The target was the response regulatory domain of the peroxide stress-activated histidine kinase Mak3 from Schizosaccharomyces pombe.

Target sequence: KILIAEDNPIVRMTLKKQLEHLGMDVDAAEDGKETLQIFESHPDNYYQVCFVDYHMPVYDGLEVTRRMRKIERKHGCAPLPIFALTADMQPTMETQFQEVGITHYLSKPFKKETLIKMLLQYL

Starting nanobody, numbered sequentially rather than by an antibody scheme: QVQLVETGGGLVQAGGSLRLSCAASGNVSSINPMGWYRQAPGKQRELVAAILNPEMIDYADSVQGRFTISRDNAKNAVYLQMNSLTPEDTAVYFCNARVRDPDRGGLIEEYWGQGTQVTVSS

In silico complex, binder last:
Amino acid sequence: KILIAEDNPIVRMTLKKQLEHLGMDVDAAEDGKETLQIFESHPDNYYQVCFVDYHMPVYDGLEVTRRMRKIERKHGCAPLPIFALTADMQPTMETQFQEVGITHYLSKPFKKETLIKMLLQYL
Amino acid sequence: QVQLVETGGGLVQAGGSLRLSCAASGNVSSINPMGWYRQAPGKQRELVAAILNPEMIDYADSVQGRFTISRDNAKNAVYLQMNSLTPEDTAVYFCNARVRDPDRGGLIEEYWGQGTQVTVSS
């Protein structure tokens, strides 16, 4: 079960369909607050991977990650693998990703082969 | 608890074929990725192929087109068909499974077999 968070409806649907074609079950959110609401509405360890857009309204990808990590520490769960989606990687982003606990990032647009490789490593 | 048992290794001449099998026991299911890695003397262990389902397969560049990974969920087994073997394929081949452990907060546990030797003579 995969959670995706992306505010662009075309990118969100494209990623959802790509993942479903690979045999994954996908829940999708349009902003950071909805992402957290969906995450919290399910039992611990319900999701195996999360893709989160770096730029989202309400809570961005960094803040969503920060809040998820707090919930996981409180519950004693293993960290959910979280992949940040970005169109343009800036030098300061890697430090920010490490500080909040983002597992890896993917540059948009990304290839199906890259999705397969990452999923096989983290599922 | 997962146990992985590899079979099918051996000595083969260059250009030949071998089929490796890995039988899994314990808490491994169709939702857990499985794969094959290899380690040649003096080198680091490297991925050969990984599979979750027929749509999710990854091969190392060095084996693409020559090796085929497959999985039989009913037998809880994974296979590696190795064709057009060269001496560079000589290594110990290890079966791998990744299993999420709900008792440890969902940590991903990696399990490895004992390895099976594949030797390709020229």

All structures and binding effects described here were predicted by computer, not measured.

## Trial 1: R100L, G106S

Making R100L and G106S in the starting nanobody, the first reference, gave a large predicted loss. In CDR3, Arg100 had packed against target Gln48 and hydrogen-bonded to the backbone of Gln48 and Tyr122, while Gly106 had grazed target Asn45 and Ala78. The variant could not be placed reliably on the target. Leucine's side chain cannot donate hydrogen bonds, and serine restricts a backbone more than glycine, so either mutation could have been responsible.

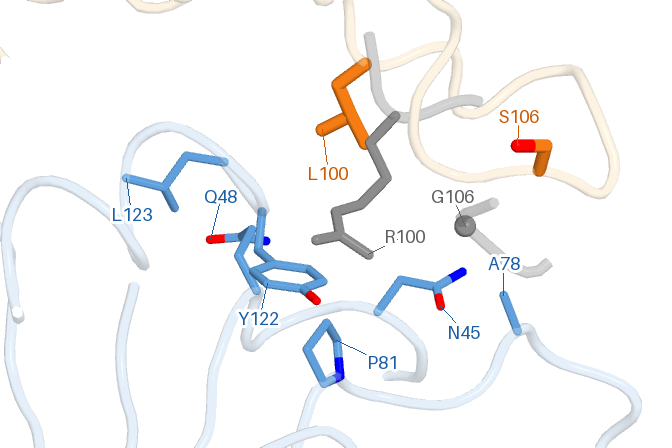
R100L and G106S near target Asn45, Gln48, Ala78 and Tyr122, with old side chains gray, new ones orange and target residues blue. The close-ups each come from a single predicted structure, whose polar contacts are dashed; the text goes by what most predictions agree on, which may be fewer bonds.

## Trial 2: D58Y, P102Y

The pair D58Y and P102Y scored below the reference. Asp58 in CDR2 had formed a salt bridge with target Lys117, whereas Pro102 in CDR3 had only brushed target Asn45. The variant's binding geometry was uncertain. Losing the charge pair was a plausible cause, though a bulky ring at 102 may also have mattered.

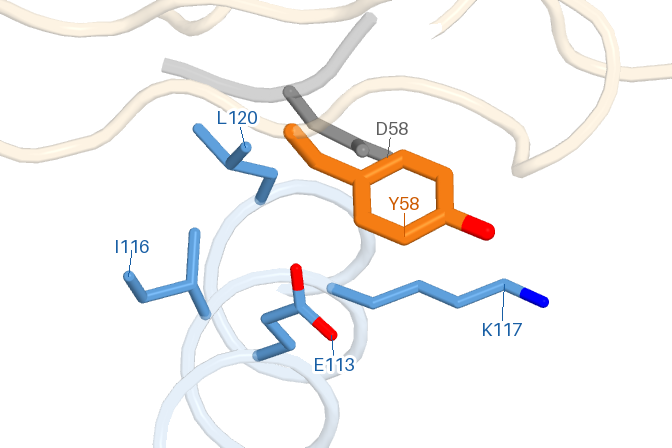
D58Y beside target Ile116, Lys117 and Leu120.

## Trial 3: L52Y, G105N, G106V

With L52Y, G105N and G106V, predicted binding was sharply reduced. Leu52 in CDR2 had sat at the edge of target Met24, Leu120 and Leu123, and Gly105 had made a backbone-to-backbone hydrogen bond with target Ala78. No dependable complex emerged. Replacing both glycines may have disfavored the loop shape behind that bond, but the tyrosine's effect could not be separated.

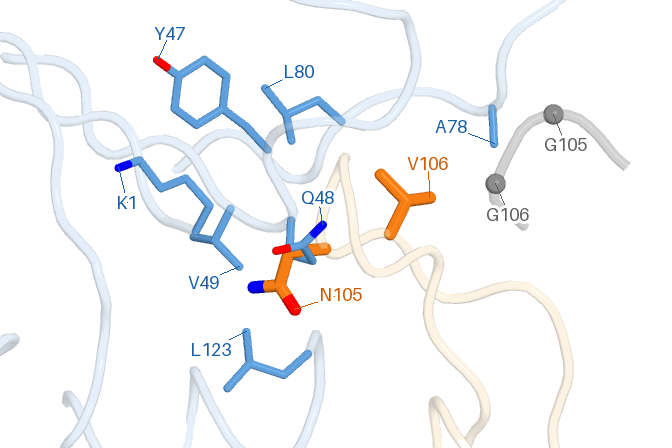
G105N and G106V, overlaid on the reference pose, near target Gln48, Ala78 and Leu80.

## Trial 4: E55A, D101N, L107I

Predicted binding was essentially unchanged by E55A, D101N and L107I, and the reference stayed. Ala55 in CDR2 packed against target Leu22 as glutamate had, suggesting that the acid was dispensable. Position 101 had no steady contact before or after. Ile107 loosened CDR3's contact with target Ala78, and Arg100 lost its bond to target Tyr122, without evident net cost.

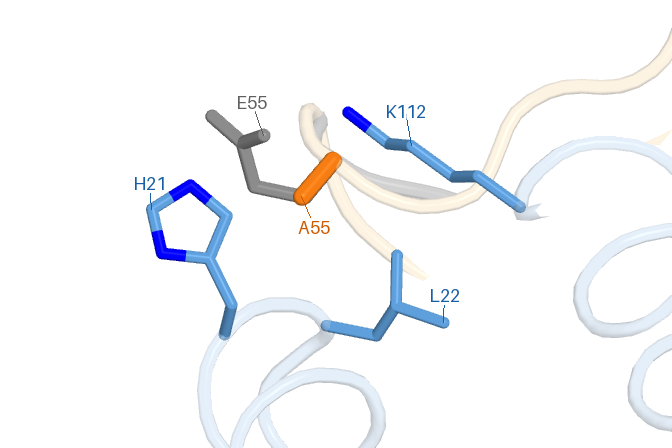
E55A beside target His21 and Leu22.

## Trial 5: L52M, D58N

Together, L52M and D58N were predicted to weaken binding. Leu52 had touched the target only lightly, while Asp58 had paired with target Lys117; the variant's placement was unreliable. Asparagine keeps roughly the shape of aspartate without its charge. As in trial 2, this pointed to the salt bridge, although neither trial changed Asp58 alone.

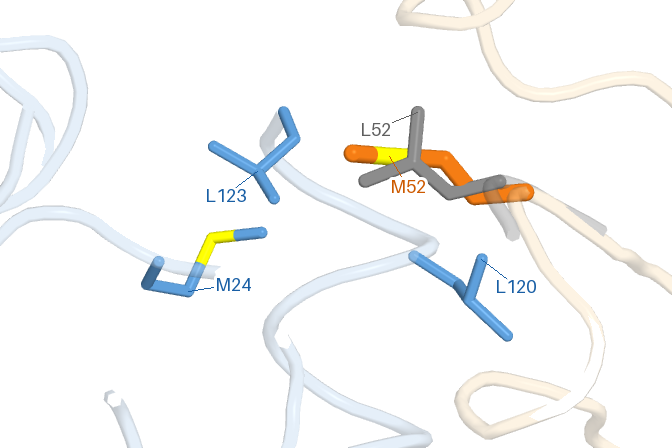
L52M near target Met24, Leu120 and Leu123.

## Trial 6: P33V

P33V alone improved predicted binding and became the reference. Pro33 in CDR1 had packed against target Leu123; valine kept that contact and also reached target Leu120. Its small, branched, nonpolar side chain apparently suited these leucines. In CDR3, Arg98 gained a hydrogen bond to the backbone of target Leu120, while Arg100 lost its bonds to target Gln48 and Tyr122.

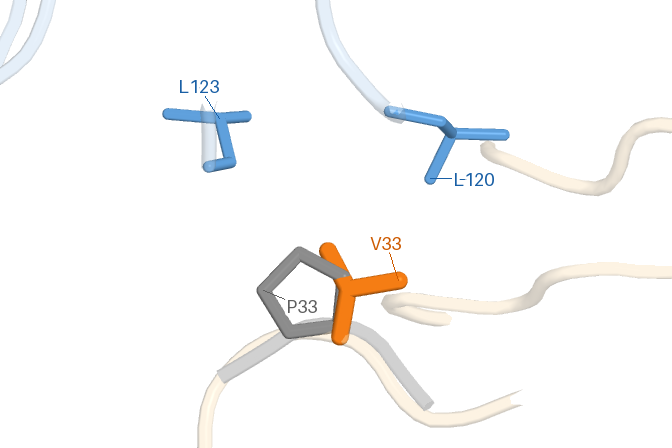
P33V beside target Leu120 and Leu123.

## Trial 7: V33W, L52F, Y59N

Introducing V33W, L52F and Y59N was expected to reduce affinity. Trp33 kept valine's contacts, added target Leu119 and hydrogen-bonded to the backbone of target Leu123. Phe52 packed against target Met24, and Asn59 grazed target Lys117. However, binder Met56 lost its packing against Leu120, and Asp58 shifted its packing from Lys117 to Leu120. The large rings may have displaced their neighbors, though the contacts alone did not explain the loss.

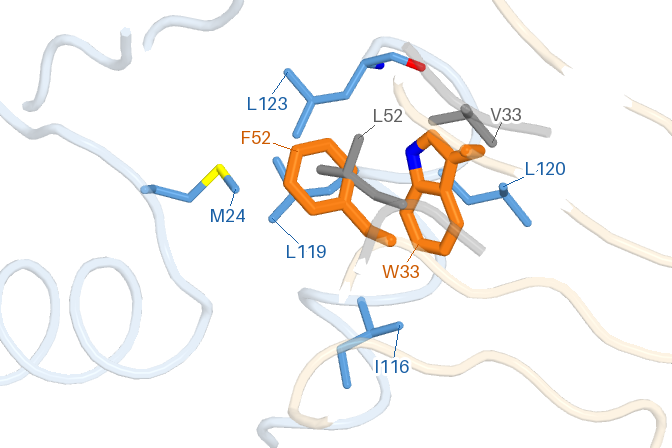
V33W and L52F among target Met24, Leu119, Leu120 and Leu123.

## Trial 8: R100K

R100K scored level with the reference and was not kept. Lysine packed against target Gln48 as arginine had, and binder Ala50 gained contact with target Leu120. Either long, positively charged side chain seemed acceptable at 100.

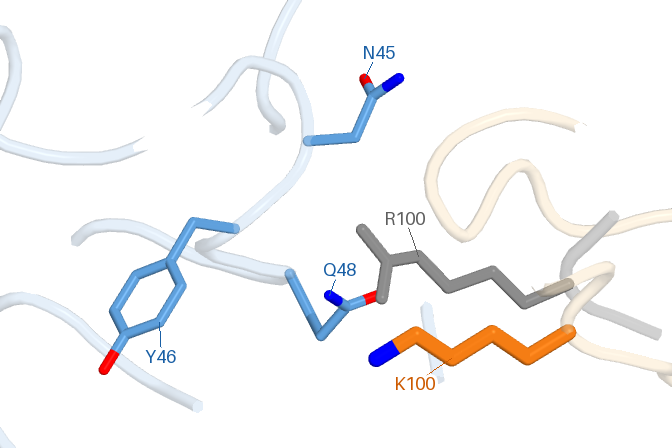
R100K near target Asn45, Tyr46 and Gln48.

## Trial 9: M56S, R98F, R100Y

A large predicted loss followed M56S, R98F and R100Y. Met56 in CDR2 had packed against target Leu22, Met24, Leu119 and Leu120. Arg98 had hydrogen-bonded to the backbone of target Leu120 and Gln121, and Arg100 had rested on target Gln48. The variant had no trustworthy pose. Serine is too small and polar to cover that hydrophobic patch well, and phenylalanine cannot donate arginine's hydrogen bonds, so several causes were plausible.

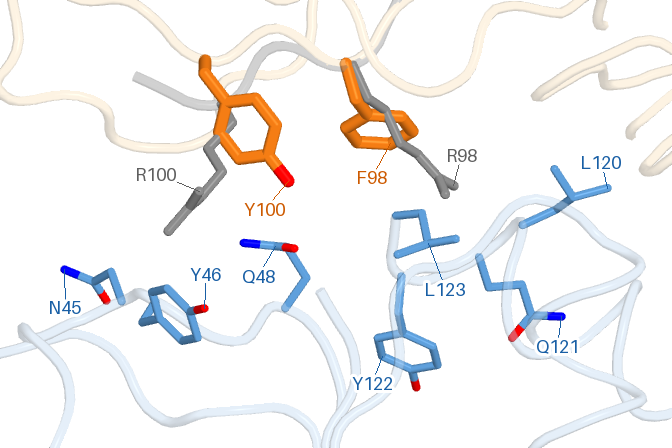
R98F and R100Y, overlaid on the reference pose, near target Gln48, Leu120 and Gln121.

## Trial 10: M56I, L107V

M56I with L107V left predicted binding about the same, so neither was carried forward. Ile56 kept methionine's contacts with target Leu22, Met24 and Leu120 but lost Leu119. Binder Ala50 and Leu52 now packed against target Leu120 and Met24, respectively, perhaps compensating. Val107, like leucine before it, only skimmed target Ala78.

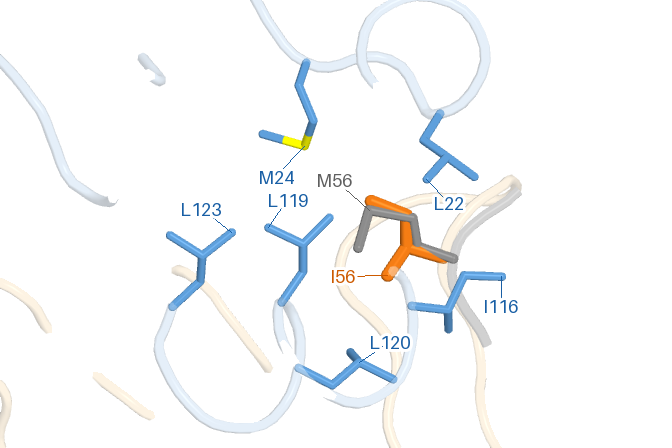
M56I among target Leu22, Met24, Leu119 and Leu120.

## Trial 11: E55R, M56I, R100K

The combination of E55R, M56I and R100K was predicted to strengthen binding and became the reference. Arg55 kept the packing against target Leu22 and added a hydrogen bond to the backbone of target His21. Ile56, Ala50 and Leu52 packed as in trial 10. Lys100 exchanged contact with target Gln48 for a hydrogen bond to the backbone of target Tyr47. Because M56I and R100K had appeared in neutral variants, Arg55 was a tempting explanation, but it was never tested alone.

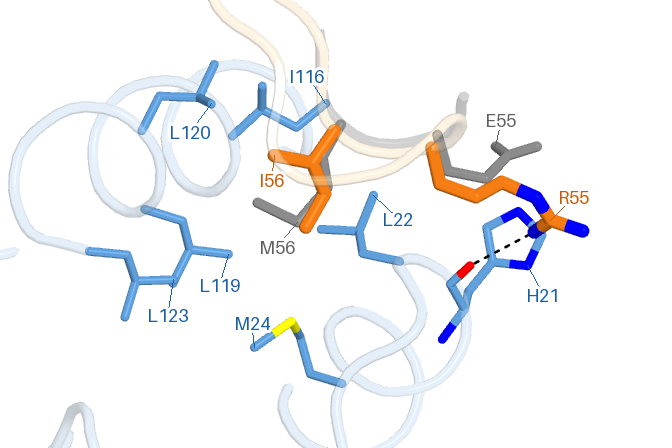
E55R and M56I near target His21, Leu22, Met24 and Leu120.

## Trial 12: V33P, I56L

V33P and I56L reduced predicted binding. Restoring proline removed position 33's contact with target Leu120. Leu56 kept target Leu22 but traded Met24 and Leu120 for Ile116 and Leu119, and binder Leu52 stopped packing against Met24. Poorer coverage of Met24 and Leu120 was a likely cause, consistent with trial 6.

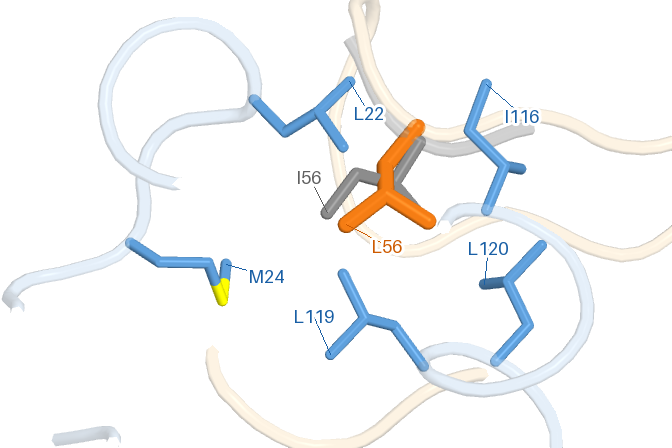
I56L among target Leu22, Met24, Ile116, Leu119 and Leu120.

## Trial 13: V33F, I51L, G106D

A variant carrying V33F, I51L and G106D scored far below the reference. Val33 had packed against target Leu120 and Leu123, whereas Ile51 in CDR2 and Gly106 had made only marginal contacts. No reliable arrangement was found. Crowding at 33 would fit trial 7, and a constrained loop at 106 would fit trials 1 and 3, but neither was established.

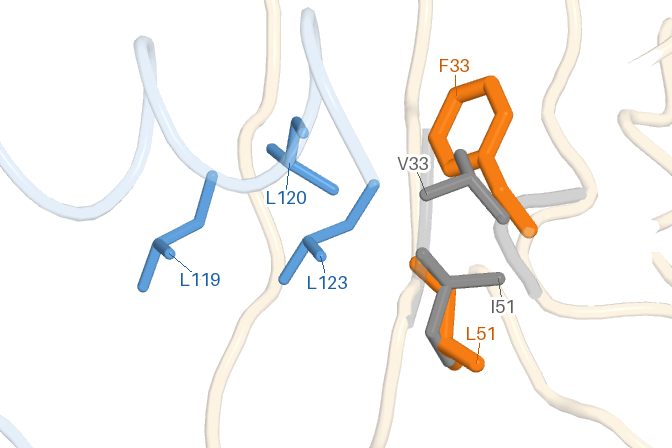
V33F and I51L near target Leu119, Leu120 and Leu123.

## Trial 14: N32L, P102L

N32L plus P102L produced a predicted gain and became the reference. Leu32 in CDR1 packed against target Leu123 as asparagine had, now matching one nonpolar side chain with another. Leu102 reached target Asn45, where proline had made no steady contact. Either change, or both, could have helped.

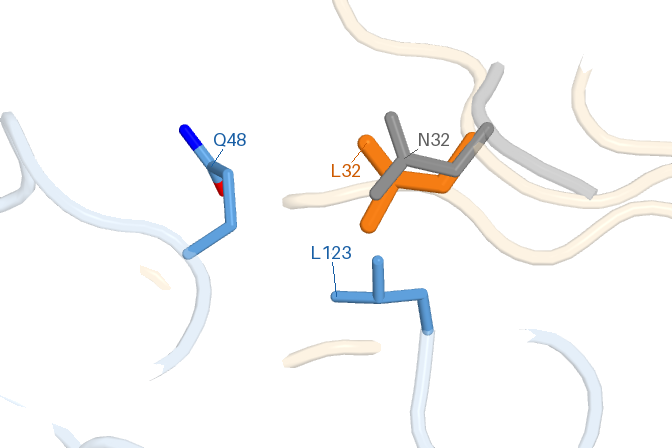
N32L near target Gln48 and Leu123.

## Trial 15: R98S, L102H, G106Q

R98S, L102H and G106Q were expected to reduce affinity greatly. Arg98 had packed against target Leu123 and hydrogen-bonded to the backbone of Leu120, Gln121 and Leu123. Leu102 had rested on target Asn45, with Gly106 lightly touching nearby. The variant's pose was unresolved. Serine probably could not reach arginine's partners, although the other mutations may have contributed.

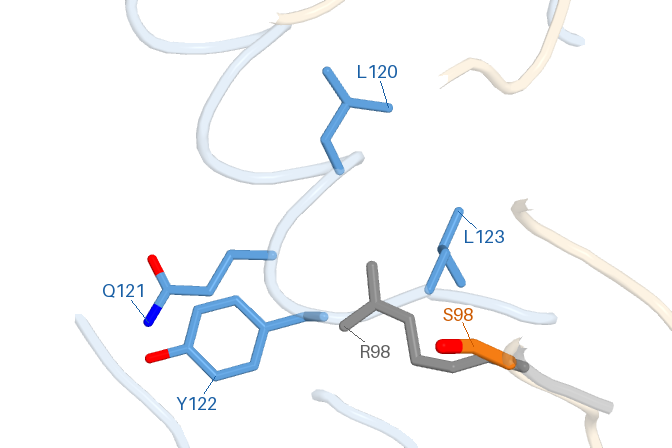
R98S, overlaid on the reference pose, near target Leu120, Gln121 and Leu123.

## What the predictions favored

The best design came from trial 14 and carried N32L, P33V, E55R, M56I, R100K and P102L. Its interface was confidently modelled, and its predicted binding was far better than the start's.

Final sequence: QVQLVETGGGLVQAGGSLRLSCAASGNVSSILVMGWYRQAPGKQRELVAAILNPRIIDYADSVQGRFTISRDNAKNAVYLQMNSLTPEDTAVYFCNARVKDLDRGGLIEEYWGQGTQVTVSS

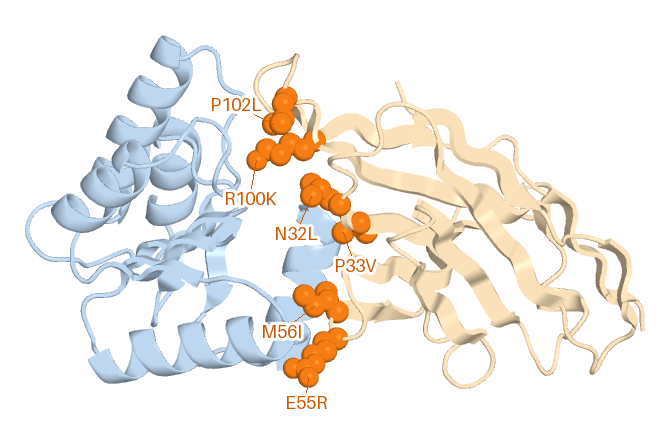
The final complex, with the target pale blue, the binder pale orange and side chains that differ from the start as orange spheres.

The predictions favored modestly sized nonpolar side chains on the target's helical patch of Leu22, Met24, Ile116 and Leu120, and on the adjoining Leu123. Binder Leu32, Val33, Ala50, Leu52 and Ile56 covered this surface, with valine at 33 the only gain isolated to one mutation.

Around the patch, they favored hydrogen-bond donors facing the target's backbone: Asn53 to Leu22, Arg55 to His21, Arg98 to Leu120, Gln121 and Leu123, and Lys100 to Asn45 and Tyr47. They also favored an acid at 58 opposite target Lys117, leucine at 102 against target Asn45, and glycines at 105 and 106, where CDR3 met target Ala78.

The predictions argued against aromatic rings at 33 or 52, a small polar residue at 56, removing the charges at 58, 98 or 100, and replacing either glycine. These warnings remained tentative, because each came from variants with several mutations.